Q: A methionine lies among tyrosine, valine and leucine side chains on a helical face of this target, a helix-turn-helix domain-containing protein from Ruminococcus. What does an antibody Fv need to fit there?

The target, possibly one domain of the protein: MGYRIKSRFIYGQIGQRLKQLRNQKGVSQKVVADYLGVDRSTYTNYEMGTSTMTYVTILMLARYFSVDFNTLLCYDLQTPN

The starting Fv: VH: DVQLQESGPSLVKPSQTLSLTCSVTGDSITRDPWSWIRKFPGNRLEYMGYVDYSGKTYYNPSLKSRISITRDTSKNQYYLDLNSVTTEDTATYYCANPFLPYWGQGTLVTVSA VL: DIVLTQSPATLSVTPGNSVSLSCRASQSVLIFLHWYQQKSHESPRLLIKFVSIRVSGIPSRFSGSGSGTDFTLSINSVETEDFGMYFCQQDNSKPYTFGGGTKLEIK

A: All structures and binding effects here are computed predictions, not experimental measurements. Numbering runs sequentially along each chain, without an antibody scheme.

That methionine is target M60, covered by light-chain F50 and I53. Light-chain I31 and F32 meet target L59, light-chain K49 hydrogen-bonds to the target backbone, and light-chain D91 forms a salt bridge with target R63. Heavy-chain R31 and D32 engage target K25. Each mutant is compared with the reference, the best design so far.

Q: What does light-chain I31F do? The isoleucine, in CDR-L1, rests against target V56 and L59.

A: Predicted binding is weaker, and no reliable pose emerges. The larger ring may be hard to accommodate among these particular neighbours.

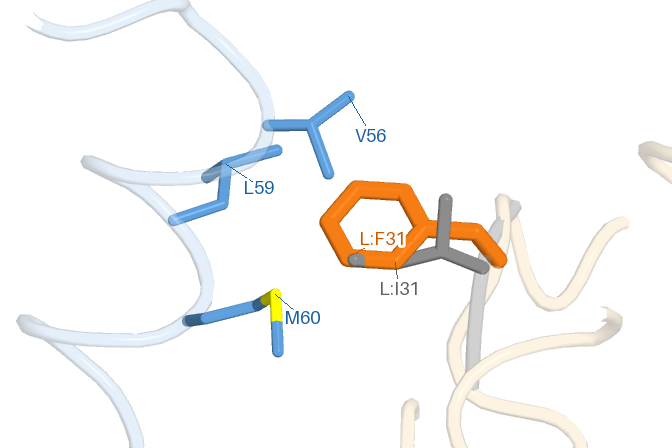
Light-chain I31F near target V56, L59 and M60, with the old side chain gray, the new one orange and target residues blue. Dashes in these pictures mark polar contacts in a single prediction; the description keeps to bonds found in a majority of the models.

Q: And light-chain F50S, in CDR-L2, where the ring lies against target Y35 and M60?

A: Predicted affinity decreases sharply, and the model cannot place the Fv with confidence. A small, polar serine probably leaves that hydrophobic surface poorly covered.

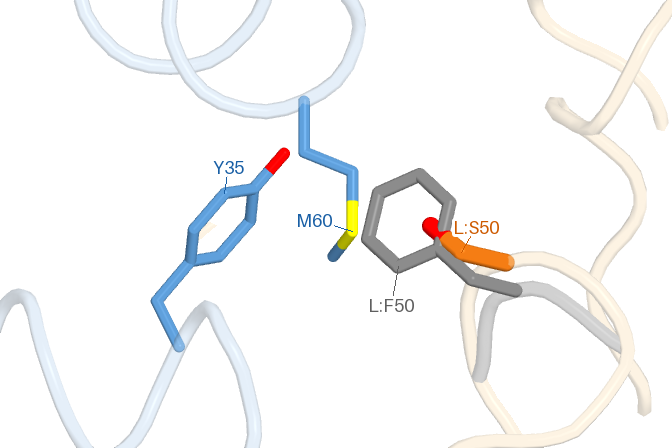
Light-chain F50S beside target Y35 and M60.

Q: What about light-chain F50G, replacing the same ring on target Y35 and M60?

A: This mutant is much less likely to bind, by the model, and its pose is uncertain. Glycine offers no side chain, again suggesting a need for nonpolar contact. The starting design remains the reference.

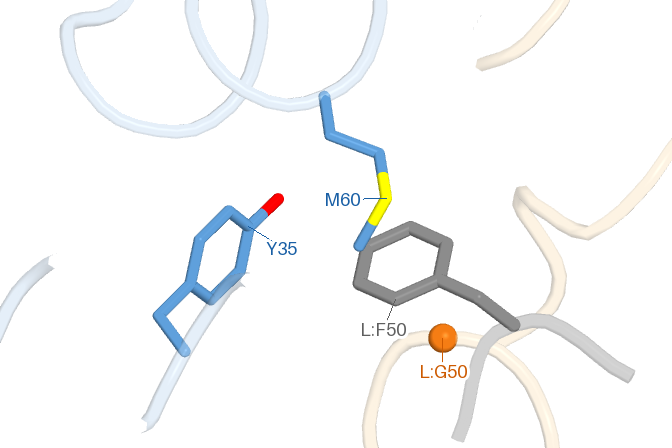
Light-chain F50G beside target Y35 and M60.

Q: Suppose light-chain I31F, F32W, F50V and I53R come together. On the target, the old residues touch V56 and L59, L59 and R63, Y35 and M60, and M60, respectively.

A: Predicted binding is stronger, and all four mutations enter the reference. The pose shifts. Light-chain F31 now reaches target Y55 as well as V56 and L59, light-chain W32 spans target L59, M60 and R63, and light-chain V50 meets target V56 and M60. Light-chain R53 hydrogen-bonds to target T54, T57 and the L36 backbone. Heavy-chain F99 gains contact with target M60, while heavy-chain Y53 loses its hold on target F65.

No single mutation can take the credit. Light-chain I31F is unfavorable alone, so its neighbours or the shifted pose may make room for the ring.

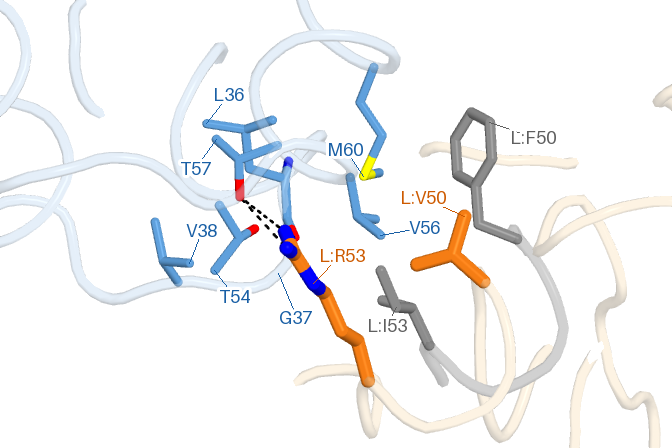
Light-chain I53R and F50V with target L36, T54, V56, T57 and M60.

Q: How about heavy-chain P98M and L100G with light-chain W32Y and R53I? In CDR-H3, the proline has no lasting contact and the leucine touches target Y35. The tryptophan covers target L59, M60 and R63, and the arginine bonds to target L36, T54 and T57.

A: Predicted binding is far weaker, with no dependable pose. Lost packing and lost hydrogen bonds could both contribute, but their effects cannot be separated.

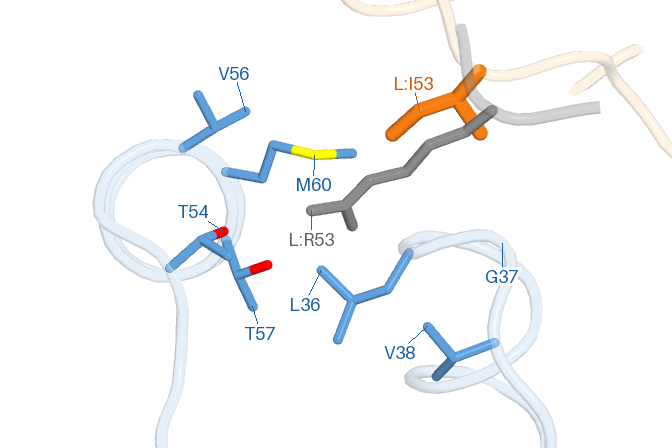
Light-chain R53I near target L36, T54, T57 and M60.

Q: What happens with light-chain F31L, where the ring sits on target Y55, V56 and L59?

A: Predicted affinity decreases. Leucine only grazes target V56 and L59, and light-chain K49 loses its hydrogen bond to the target D34 backbone. In this pose, the patch seems to need the reach of phenylalanine.

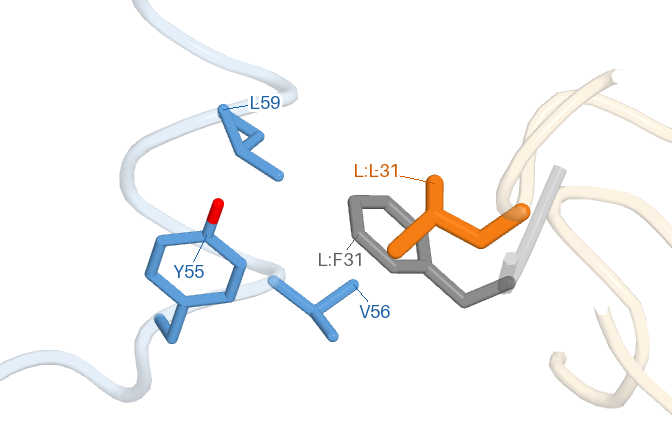
Light-chain F31L with target Y55, V56 and L59.

Q: And light-chain S93N? That CDR-L3 serine makes no consistent target contact.

A: Predicted binding is about the same. Asparagine does not engage the target either, which probably explains the indifference. The reference keeps serine.

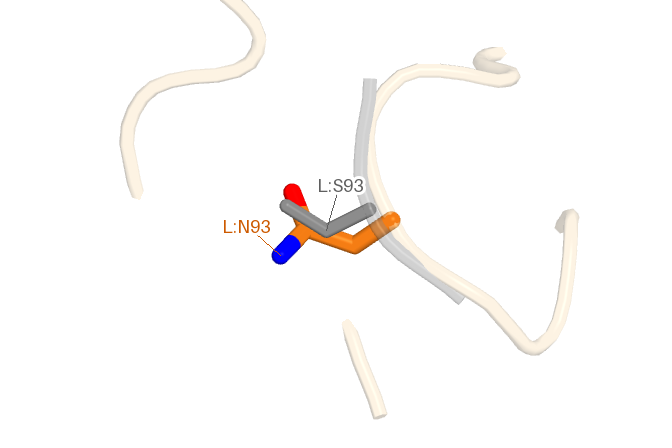
Light-chain S93N, with no target residue close enough to draw.

Q: Take heavy-chain R31Q and L100F with light-chain K49S. The CDR-H1 arginine brushes target V27, the leucine meets target Y35, and the framework lysine bonds to the backbone of target D34 and Y35.

A: By the model, this mutant is far less likely to bind, and no convincing pose appears. Serine is probably too short to reach that backbone, though either heavy-chain mutation may also matter.

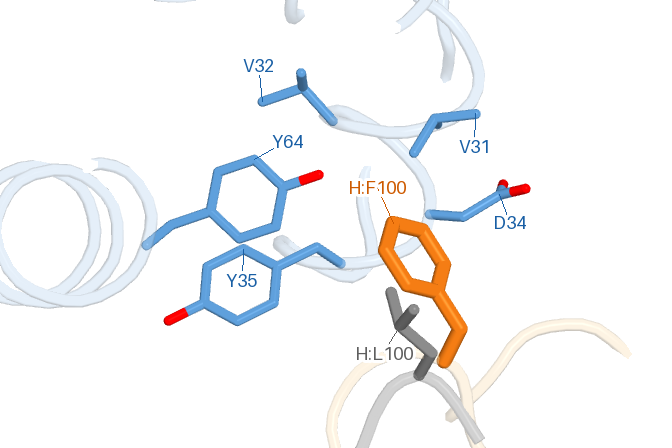
Heavy-chain L100F, laid onto the earlier design's pose, near target V31, D34, Y35 and Y64.

Q: What of heavy-chain D32L with light-chain W32L, V50I and D91N? The heavy-chain aspartate skims target K25. The tryptophan covers target L59, M60 and R63, the valine meets target V56 and M60, and the light-chain aspartate pairs with target R63.

A: There is a large decrease in predicted affinity, and the pose is unresolved. Removing both the aromatic surface and the negative charge beside target R63 is a plausible cause, although nothing here isolates it.

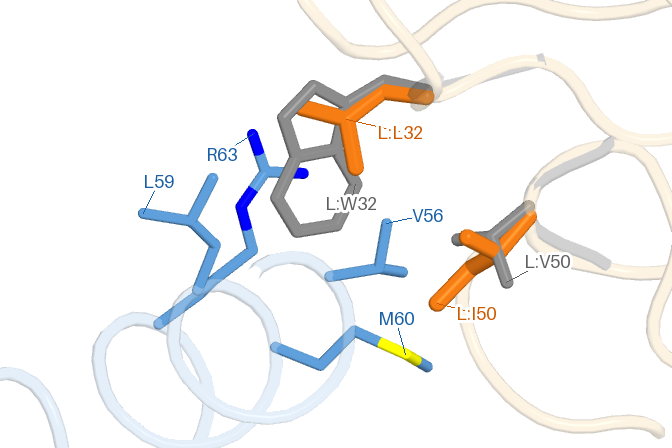
Light-chain W32L and V50I, laid onto the earlier design's pose, with target V56, L59, M60 and R63.

Q: How do heavy-chain L100Y and light-chain R53Y and N92L fare? The leucine contacts target Y35, the arginine bonds to target L36, T54 and T57, and the asparagine has no regular partner.

A: Predicted binding is much weaker, without a trustworthy pose. A rigid tyrosine probably cannot reproduce the hydrogen bonds of a flexible arginine, but the other mutations may share the blame.

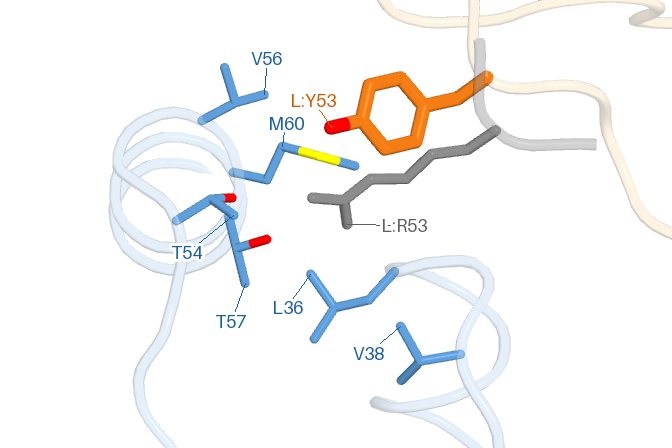
Light-chain R53Y near target L36, T54, T57 and M60.

Q: What about light-chain W32Y alone, changing the ring over target L59, M60 and R63?

A: Predicted affinity decreases steeply, and the model settles on no clear pose. Being aromatic is evidently not enough in this design. The broader indole of tryptophan may be needed to span those side chains.

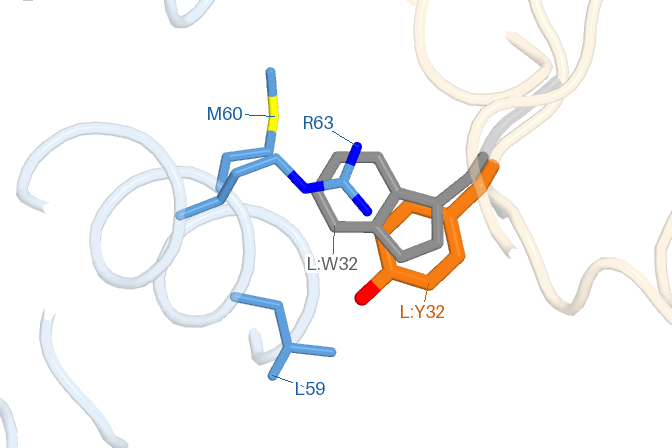
Light-chain W32Y, laid onto the earlier design's pose, with target L59, M60 and R63.

Q: And light-chain K49R? The lysine hydrogen-bonds to the backbone of target D34 and Y35.

A: Predicted affinity increases, making this the reference. Arginine keeps the bond to the target Y35 backbone and also lies against target Y35 and M60. Its flat guanidinium group likely lets it pack while donating a hydrogen bond. Nearby, heavy-chain F99 trades target M60 for Y64, and light-chain V50 loses contact with target V56.

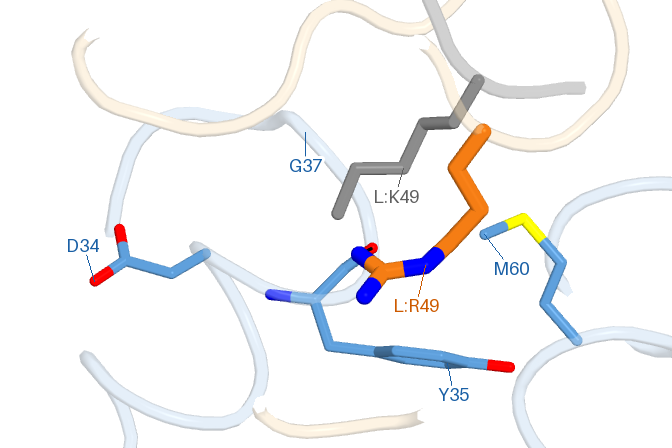
Light-chain K49R with target D34, Y35, G37 and M60.

Q: Consider heavy-chain R31Q and F99W with light-chain R49F and N92D. In that order, the old residues bond through the backbone to target K25, touch target Y35 and Y64, engage target Y35 and M60, and graze target R63.

A: The mutant is much less likely to bind, by the model, and it docks differently. Heavy-chain W99 lies along target Y3 to K6, light-chain F49 meets target F9, I10 and Q13, and light-chain D92 forms a salt bridge with target R4. Heavy-chain Q31 has no stable contact. These new interactions apparently do not make up for leaving the original site.

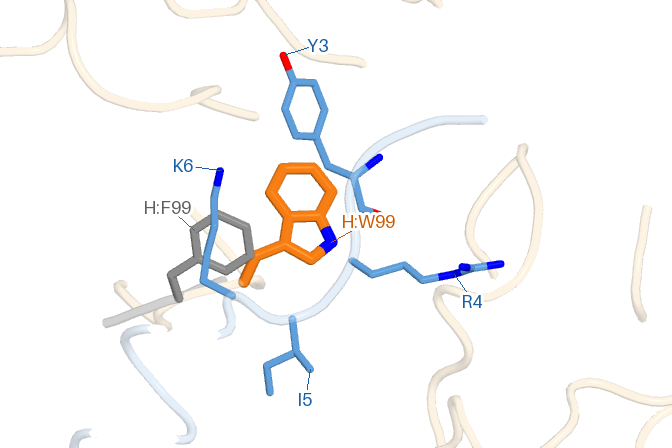
Heavy-chain F99W, with the old binder laid onto the new pose, beside target Y3, R4, I5 and K6.

Q: What do light-chain W32F, R49K and R53I do together? All the old residues touch target M60. The tryptophan also covers target L59 and R63, while the arginines bond to target Y35, L36 and T57.

A: Predicted binding is far weaker, and the placement is uncertain. All three positions return to their starting residues, probably stripping away packing and hydrogen bonds around the methionine.

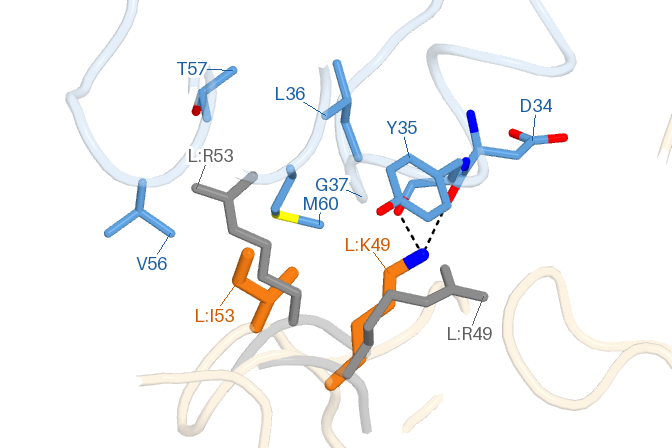
Light-chain R53I and R49K near target Y35, L36, T57 and M60.

Q: And heavy-chain F99Y with light-chain F31W, S56P and D91E? The heavy-chain ring meets target Y35 and Y64, and the light-chain ring meets target Y55, V56 and L59. The serine brushes target D34, and the aspartate pairs with target R63.

A: Predicted affinity decreases greatly, with no credible pose to explain why. Three mutations enlarge a contacting side chain, so crowding is possible, and proline could also alter the backbone.

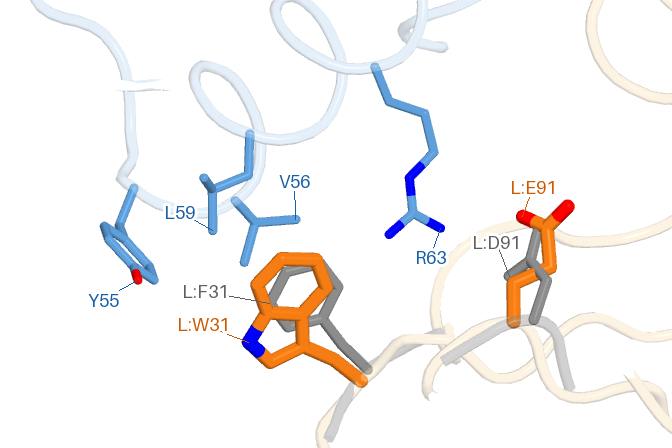
Light-chain F31W and D91E with target Y55, V56, L59 and R63.

Q: How about heavy-chain Y53S, P98A and L100T? In the current reference, the CDR-H2 tyrosine rests on target S66, and the other two have no persistent target contact.

A: This mutant is more likely to bind, by the model, and becomes the reference. None of the new residues touches the target consistently, so contacts do not explain the gain. An effect on loop shape is only a guess.

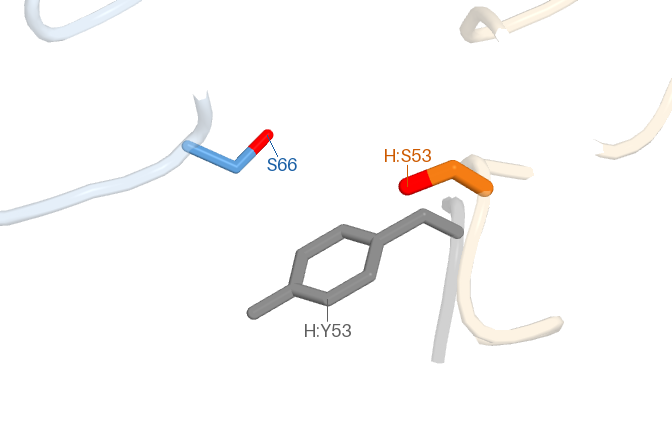
Heavy-chain Y53S beside target S66.

Q: What does light-chain R49G do? The arginine bonds to the target Y35 backbone and lies against target Y35 and M60.

A: Predicted binding is much weaker. Glycine makes no lasting target contact, which suggests that this framework side chain is a real part of the modelled interface. The reference keeps arginine.

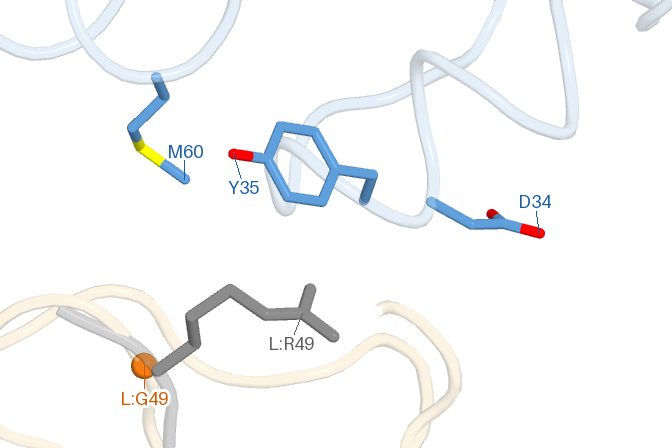
Light-chain R49G with target D34, Y35 and M60.

Q: Which design comes out best overall?

A: It carries light-chain I31F, F32W, K49R, F50V and I53R, plus heavy-chain Y53S, P98A and L100T. Its predicted binding is far stronger than that of the starting Fv, though confidence in the modelled interface is moderate.

Its sequence is: VH: DVQLQESGPSLVKPSQTLSLTCSVTGDSITRDPWSWIRKFPGNRLEYMGYVDSSGKTYYNPSLKSRISITRDTSKNQYYLDLNSVTTEDTATYYCANAFTPYWGQGTLVTVSA VL: DIVLTQSPATLSVTPGNSVSLSCRASQSVLFWLHWYQQKSHESPRLLIRVVSRRVSGIPSRFSGSGSGTDFTLSINSVETEDFGMYFCQQDNSKPYTFGGGTKLEIK

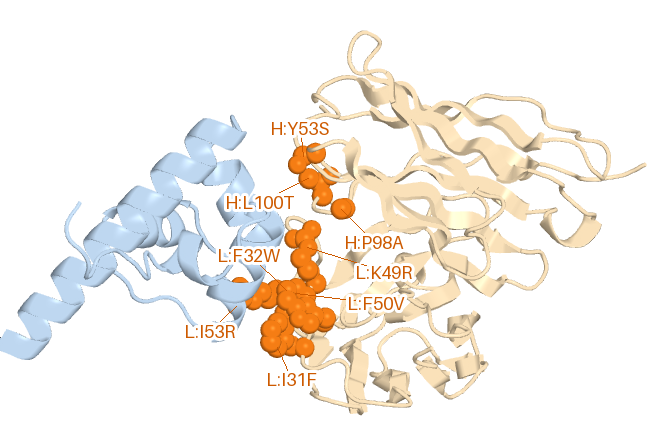
The whole final complex, with the target pale blue, the binder pale orange and side chains that differ from the start as orange spheres.

Q: So what does this target want from a binder?

A: The predictions favor hydrophobic cover for the helix bearing target M60: phenylalanine at light-chain 31 over target Y55, V56 and L59, tryptophan at light-chain 32 across target L59, M60 and R63, and a nonpolar residue such as valine at light-chain 50. Heavy-chain F99 adds a ring against target Y35, R63 and Y64.

Around that patch, they favor arginines at light-chain 49 and 53, which lie on target M60 while hydrogen-bonding to the backbone of target Y35 and L36. Light-chain D91 and heavy-chain D32 supply negative partners for target R63 and K25, and heavy-chain R31 also holds target K25, though none of these three is varied alone.

They disfavor glycine at light-chain 49, serine or glycine at light-chain 50, tyrosine in place of light-chain W32, and leucine in place of light-chain F31. That phenylalanine is favored only in the remodelled site, so the neighbouring light-chain residues are best chosen together.